# Side-chain replacements in a minibinder against a CDGSH iron-binding protein

The target is an iron-binding zinc finger CDGSH type domain-containing protein from Pseudomonadota, or possibly one domain of it.

Target sequence: MSEALVAQKGPYAVKVETGKRYTWCACGRSEGQPYCDGTHKTTDLRPVVYQAEKDTTVYFCGCKQTSTPPLCDGTHNTL

The site spans strands, loops and a short helical segment, and the binder has 87 residues.

Starting design: SLYLKRELRKYAGEIRALIRELRKLSPKIADKVARLIAKALKSGLATDLVKWFVKNQNKMSDKQKAIVGNLMAITVMWIDAWDELNQ

Modelled complex:
């Protein structure tokens, strides 16, 4: 029902720490991409919590149309 | 719902613990983040907290960024649980 807004056509690179959680904006409305700021509440879309399993860099989807939320799968290349 | 009230208490405890952890690294950052979290819980939106983090994260250590990232996630989870409880 609600459609996600494209925040940007490429991923957001984020350094994550084992055991920490990051809430990815699925709706594209957040004013602090890629993170959820609660603005999804006016939509049917809901954020995705990513809990890091290792210290690494992850690539959160910026176009919000990935098939593997919250992570980039290259879908932005077809937009 | 008793489940949502337990979730709210759990999240509040996690926020307090992470603020204590953050304060050990930087009292200044911990104070700012605590004030922004309090504002978010009162208003129902974490926009100011998340905007501040994105703007200032390049001035933080990797450890500080991870703690604040986790705090932002828990703050949103608290707000969502609160909204659901009051539906």
């Amino acid at each position: 029902m609600s459609e996600a807004l494209v925040a940007q056509k490429g991923p957001y690179a984020v350094k994550v720490e084992t055991g920490k959680r990051y809430t990815w904006c699925a709706c594209g409305r957040s004013e602090g991409q890629p993170y959820c700021d609660g603005t999804h509440k006016t939509t049917d879309l809901r954020p995705v919590v990513y809990q890091a399993e290792k210290d690494t860099t992850v690539y959160f989807c910026g176009c919000k149309q990935t098939s593997t939320p919250p992570l980039c799968d290259g879908t932005h290349n077809t937009l | 719902s008793l489940y949502l009230k337990r979730e709210l208490r759990k999240y509040a405890g996690e926020i307090r613990a992470l603020i204590r952890e953050l304060r050990k690294l930087s009292p200044k950052i911990a104070d700012k983040v605590a004030r922004l979290i309090a504002k978010a819980l009162k208003s129902g939106l974490a926009t100011d907290l998340v905007k501040w983090f994105v703007k200032n994260q390049n001035k933080m250590s990797d450890k500080q960024k991870a703690i604040v990232g986790n705090l932002m996630a828990i703050t949103v989870m608290w707000i969502d649980a609160w909204d659901e409880l009051n539906q």

On the target, the strands supply basic K15, K20 and R21 alongside Y22. The loops offer Y35, C36 and acidic E17, E31 and D37, and the helical segment adds H40 and K41. The binder meets them mainly through helices 3 and 4.

All structures and changes in binding here are computed, and none has been checked by experiment. Each variant modifies the incumbent, the best binder so far, and is compared with it.

## V50W

Binder V50, in helix 3, rests against target G32, Y35 and D37. Tryptophan here is predicted to be strongly deleterious. No reliable pose emerges, plausibly because an indole cannot fit the space valine fills.

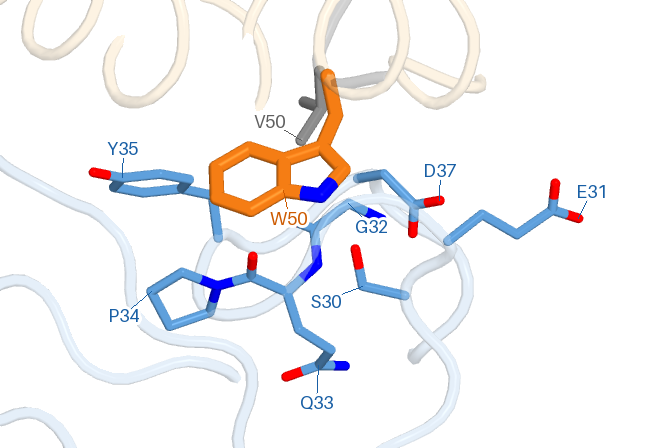
V50W overlaid on the earlier pose near target G32, Y35 and D37, with the old side chain gray, the new one orange and target residues blue. Only one of the repeated predictions is pictured each time, with dashes for its possible hydrogen bonds; the description keeps to bonds found in a majority of the models.

## A66E/D80N

In helix 4, binder A66 touches target E17, and binder D80 hydrogen-bonds to target H40. Predicted affinity falls sharply, and the binder's placement becomes uncertain. Repulsion between the new glutamate and target E17 could contribute, though neither replacement is tested alone.

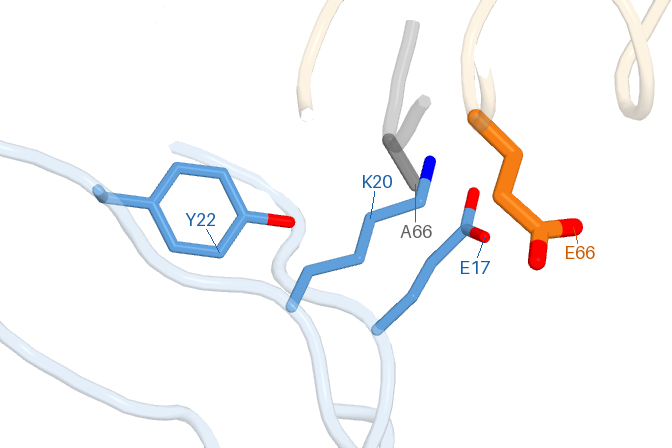
A66E beside target E17, K20 and Y22.

## E14N/A73V

Both original residues meet target R21: E14 forms a salt bridge from helix 1, and A73 lies against it and target Y22 from helix 4. The variant underperforms badly in silico and has no dependable pose. The lost charge, crowding by branched valine, or both may be responsible.

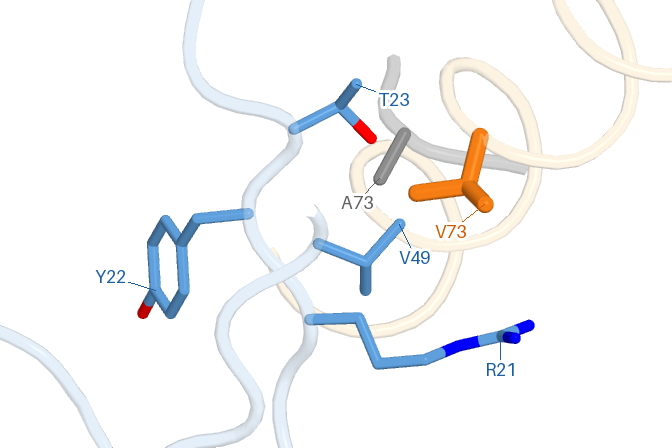
A73V among target R21, Y22, T23 and V49.

## A46R

Binder A46, in helix 3, sits against target D37, and their backbones share a hydrogen bond. Arginine is predicted to destabilize the complex severely. No trustworthy arrangement results, perhaps because such closely spaced backbones leave little room for a long side chain.

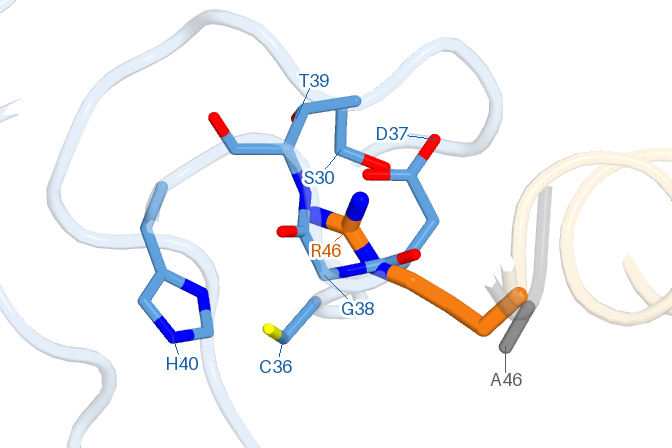
A46R overlaid on the earlier pose near target C36, D37 and G38.

## D80Q

This replacement removes the charge from binder D80, the hydrogen-bond partner of target H40. It is predicted to be neutral, and the incumbent stays. Glutamine leans on the histidine without the hydrogen bond, suggesting that this bond is dispensable.

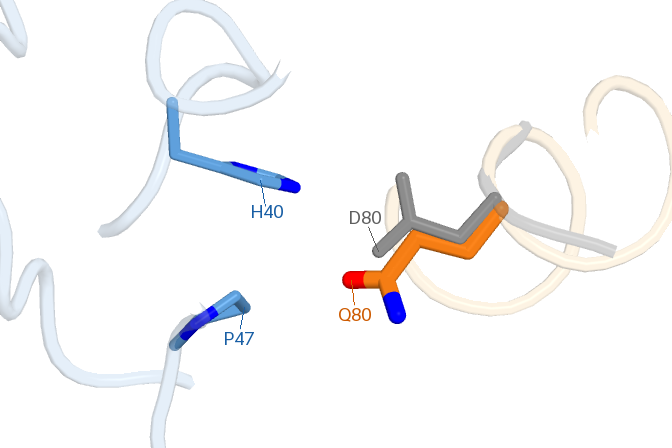
D80Q with target H40 and P47.

## A66V/A73E

Two helix 4 alanines grow: A66, next to target E17, and A73, next to target R21 and Y22. The result is a far poorer predicted binder that cannot be placed with confidence. Glutamate might in principle pair with the arginine, but added bulk at either position may outweigh any attraction.

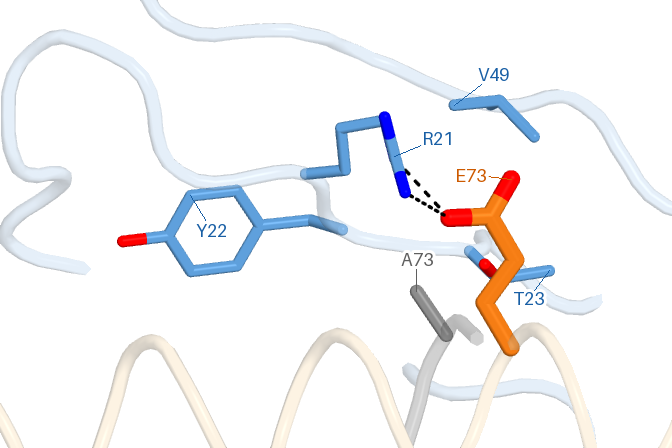
A73E near target R21, Y22, T23 and V49.

## G69P/I74V

In helix 4, binder G69 only grazes target R21 and Y22, while binder I74 presses against that arginine. Predicted affinity rises, and the variant becomes the incumbent.

Proline now contacts target Y22, valine hardly reaches target R21, and binder M77 shifts from that arginine to target V49. Covering the tyrosine with nonpolar atoms may repay proline's usual cost in a helix, although the two replacements cannot be credited separately.

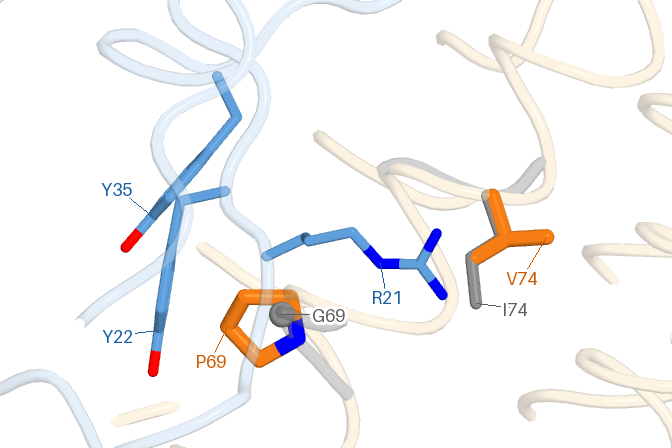
G69P/I74V with target R21, Y22 and Y35.

## N70K

Binder N70, in helix 4, touches target K20 and R21 and hydrogen-bonds to the arginine's backbone and side chain. Lysine is predicted to be highly deleterious. The pose is unresolved, but repulsion from two basic neighbours is a reasonable explanation.

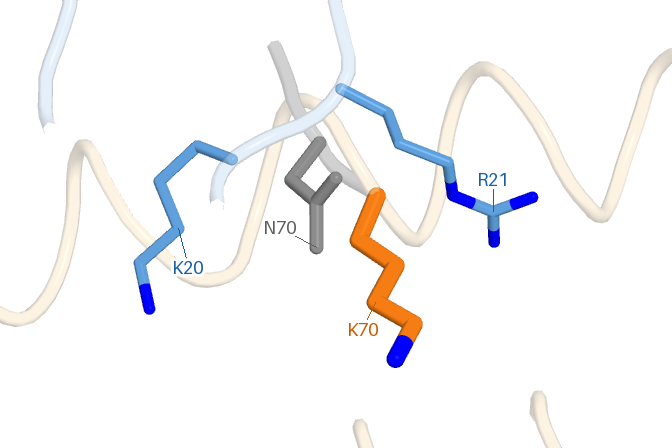
N70K next to target K20 and R21.

## F53Y/P69A

Binder F53, in helix 3, lies against target Y35, and the recently added P69 against target Y22. This pair outperforms the incumbent in silico and is carried forward.

Both contacts persist. Binder D62 gains packing against target K15, while binder N70 loses its hydrogen bond to the target R21 side chain. Alanine may preserve the contact with less helix strain, or tyrosine may suit a partly exposed position; the contacts do not settle which matters.

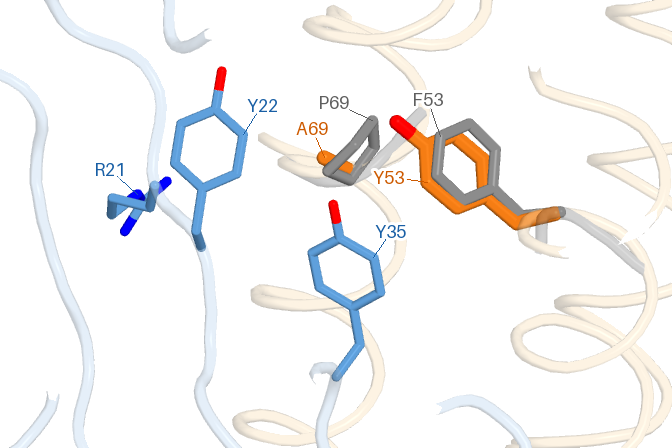
F53Y/P69A alongside target R21, Y22 and Y35.

## N70E

Binder N70 still contacts target K20 and R21 and hydrogen-bonds to the latter's backbone. Glutamate is predicted to stabilize the complex and joins the incumbent.

It retains the backbone hydrogen bond and forms salt bridges to both basic residues, while binder A73 regains contact with target Y22. Given the opposite result with lysine, charge complementarity is the likely reason.

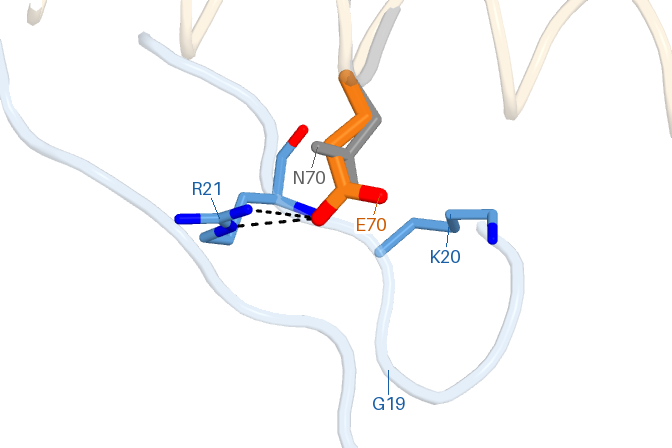
N70E with target G19, K20 and R21.

## A66Q/M72Q

In helix 4, binder A66 now touches target E17 and K20, and binder M72 rests on target Y35. With two glutamines, predicted affinity falls steeply.

Yet binder Q66 hydrogen-bonds to target Y22 and the backbone of target K15, and binder Q72 still meets target Y35. The new bonds may not repay the cost of taking polar amides out of water.

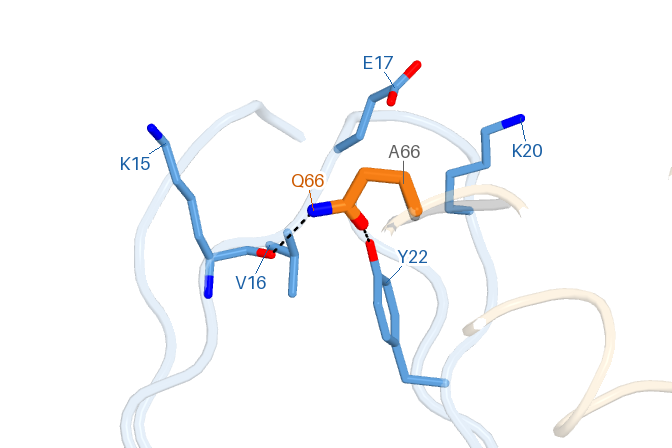
A66Q among target K15, V16, E17, K20 and Y22.

## T47R/I79W

Binder T47, in helix 3, contacts target E31 and D37 and hydrogen-bonds to the latter. Binder I79, in helix 4, just brushes target K41. The variant is a much poorer predicted binder.

Arginine forms a salt bridge with target E31, but target D37 loses its contacts with binder positions 47 and 76. Tryptophan remains peripheral. Looser contact around the aspartate is a plausible cause, though a cost from tryptophan is not excluded.

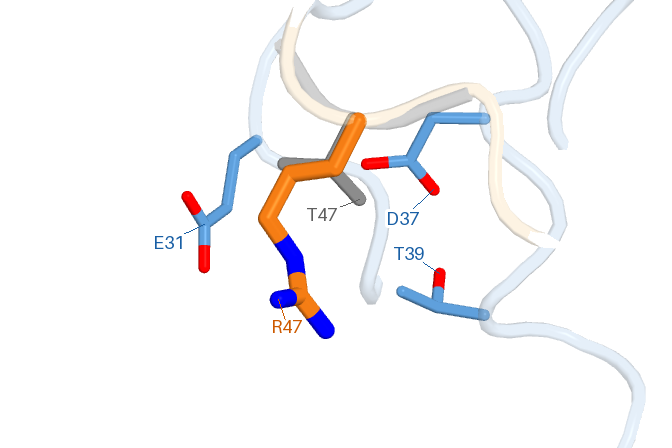
T47R near target E31, D37 and T39.

## V54R/D62A

From helix 3, binder V54 meets target G32 and Y35; from helix 4, binder D62 forms a salt bridge with target K15. Together the replacements underperform in silico. Arginine keeps valine's contacts and adds a hydrogen bond to the target Q33 backbone, which may not compensate for the salt bridge that alanine gives up.

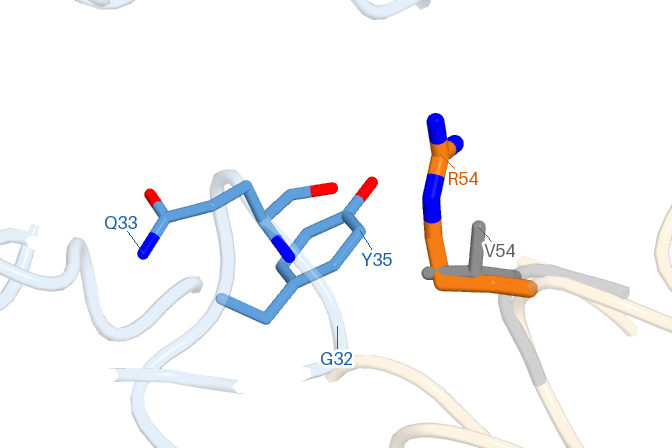
V54R beside target G32, Q33 and Y35.

## A46K

Lysine replaces binder A46, the backbone partner of target D37. The change is predicted to be very deleterious.

The backbone pairing survives, and lysine adds a hydrogen bond to the target C36 backbone. However, binder L45, V76 and D80 lose interactions with target T39, D37 and H40, respectively. As with arginine, a long basic side chain seems to disturb the surrounding fit.

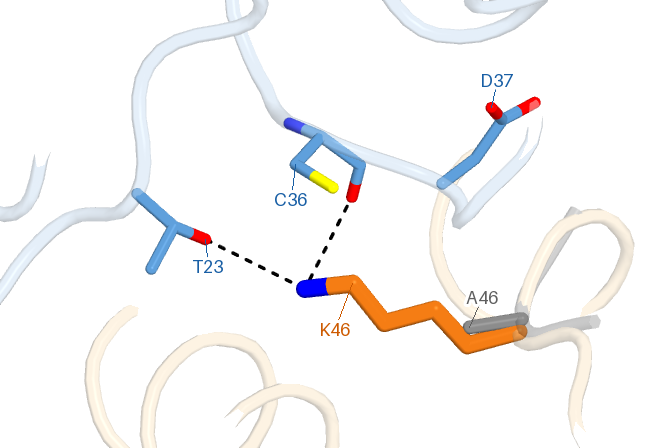
A46K with target T23, C36 and D37.

## M72V

Binder M72 reaches from helix 4 to target Y35. Predicted affinity falls when it is shortened to valine. The new residue misses the ring and only skims target C36, and binder V76 loses contact with target D37. Methionine's flexible reach appears useful here.

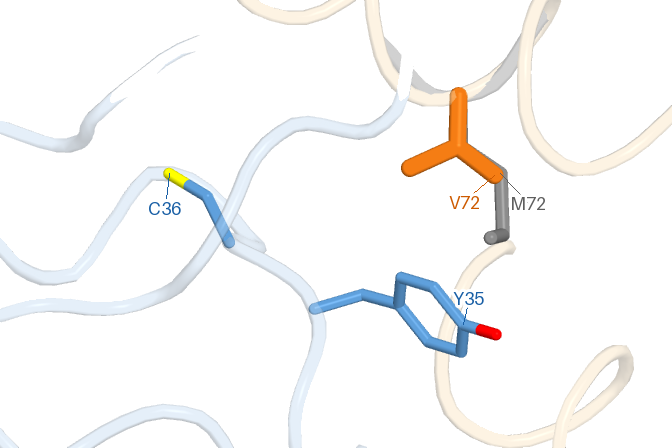
M72V near target Y35 and C36.

## A73L

Binder A73, tucked against target R21 and Y22, is now replaced on its own. Leucine is predicted to destabilize the complex greatly.

It reaches target T23 and V49 but leaves Y22. Binder E70 loses its salt bridge to target K20, and binder M77 loses contact with target V49. The extra volume probably displaces useful neighbours.

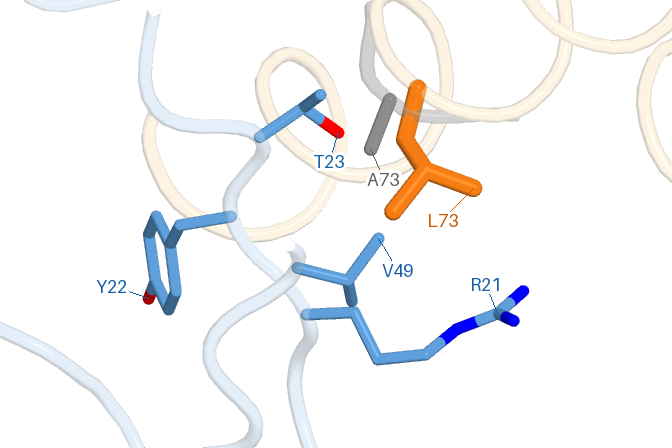
A73L among target R21, Y22, T23 and V49.

## E70Y/A73Q

Binder E70 pairs with target K20 and R21, while binder A73 adjoins target R21 and Y22. This variant underperforms heavily in silico, with no convincing binding geometry. It removes a complementary charge and enlarges a closely packed residue, and either could explain the result.

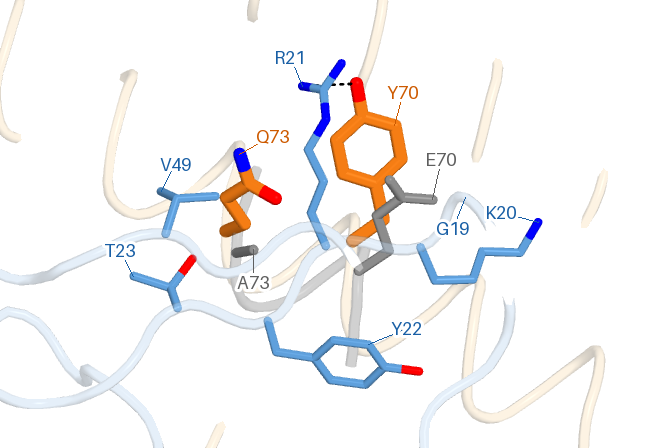
E70Y/A73Q with target K20, R21, Y22 and T23.

## L45I/Q57I

Binder L45, in a loop, contacts target G38, T39 and K41, whereas binder Q57, in helix 3, has no consistent partner. The pair is predicted to be neutral and is not kept. Binder I45 retains the first two contacts and I57 stays off the interface, suggesting some tolerance at both positions.

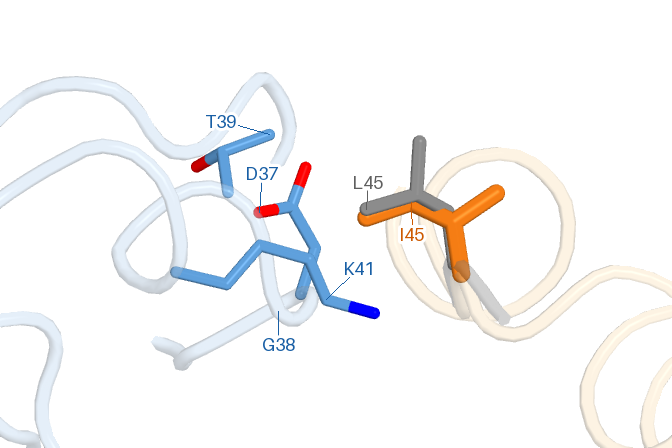
L45I beside target G38, T39 and K41.

## The resulting design

The best design is the incumbent established by N70E. It differs from the start by F53Y/G69A/N70E/I74V and is a far better predicted binder, with a confidently modelled interface.

Final sequence: SLYLKRELRKYAGEIRALIRELRKLSPKIADKVARLIAKALKSGLATDLVKWYVKNQNKMSDKQKAIVAELMAVTVMWIDAWDELNQ

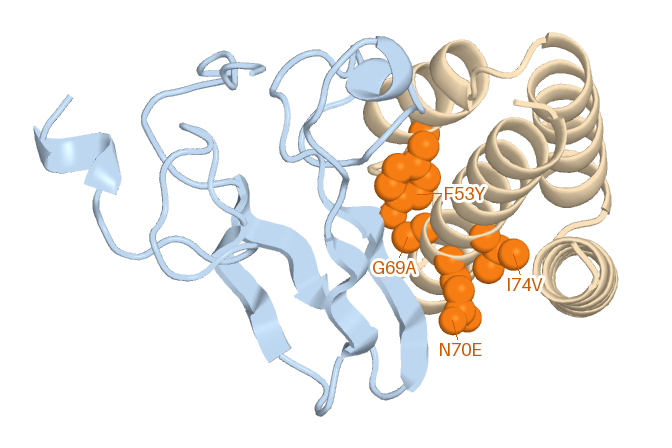
The whole final complex, with the target pale blue, the binder pale orange and the side chains changed by F53Y/G69A/N70E/I74V as orange spheres.

## What this target wants from a binder

Along binder helix 4, the predictions favor glutamate at 70, facing target K20 and R21, and a long nonpolar residue such as methionine at 72, reaching target Y35. Alanine is preferred at 73. Alanines at 66 and 69, valine at 74 and aspartate at 62, opposite target K15, are supported only by paired replacements.

Along binder helix 3, they favor alanine at 46, whose backbone pairs with target D37, and compact valine at 50. Paired replacements also point to threonine at 47 for its hydrogen bond to that aspartate, and to tyrosine at 53 and valine at 54 against target Y35.

The predictions disfavor bulk at binder positions 46, 50 and 73, positive charge at 70, and shortening at 72. In these models, a new hydrogen bond or salt bridge tends not to help when it comes at the expense of existing contacts.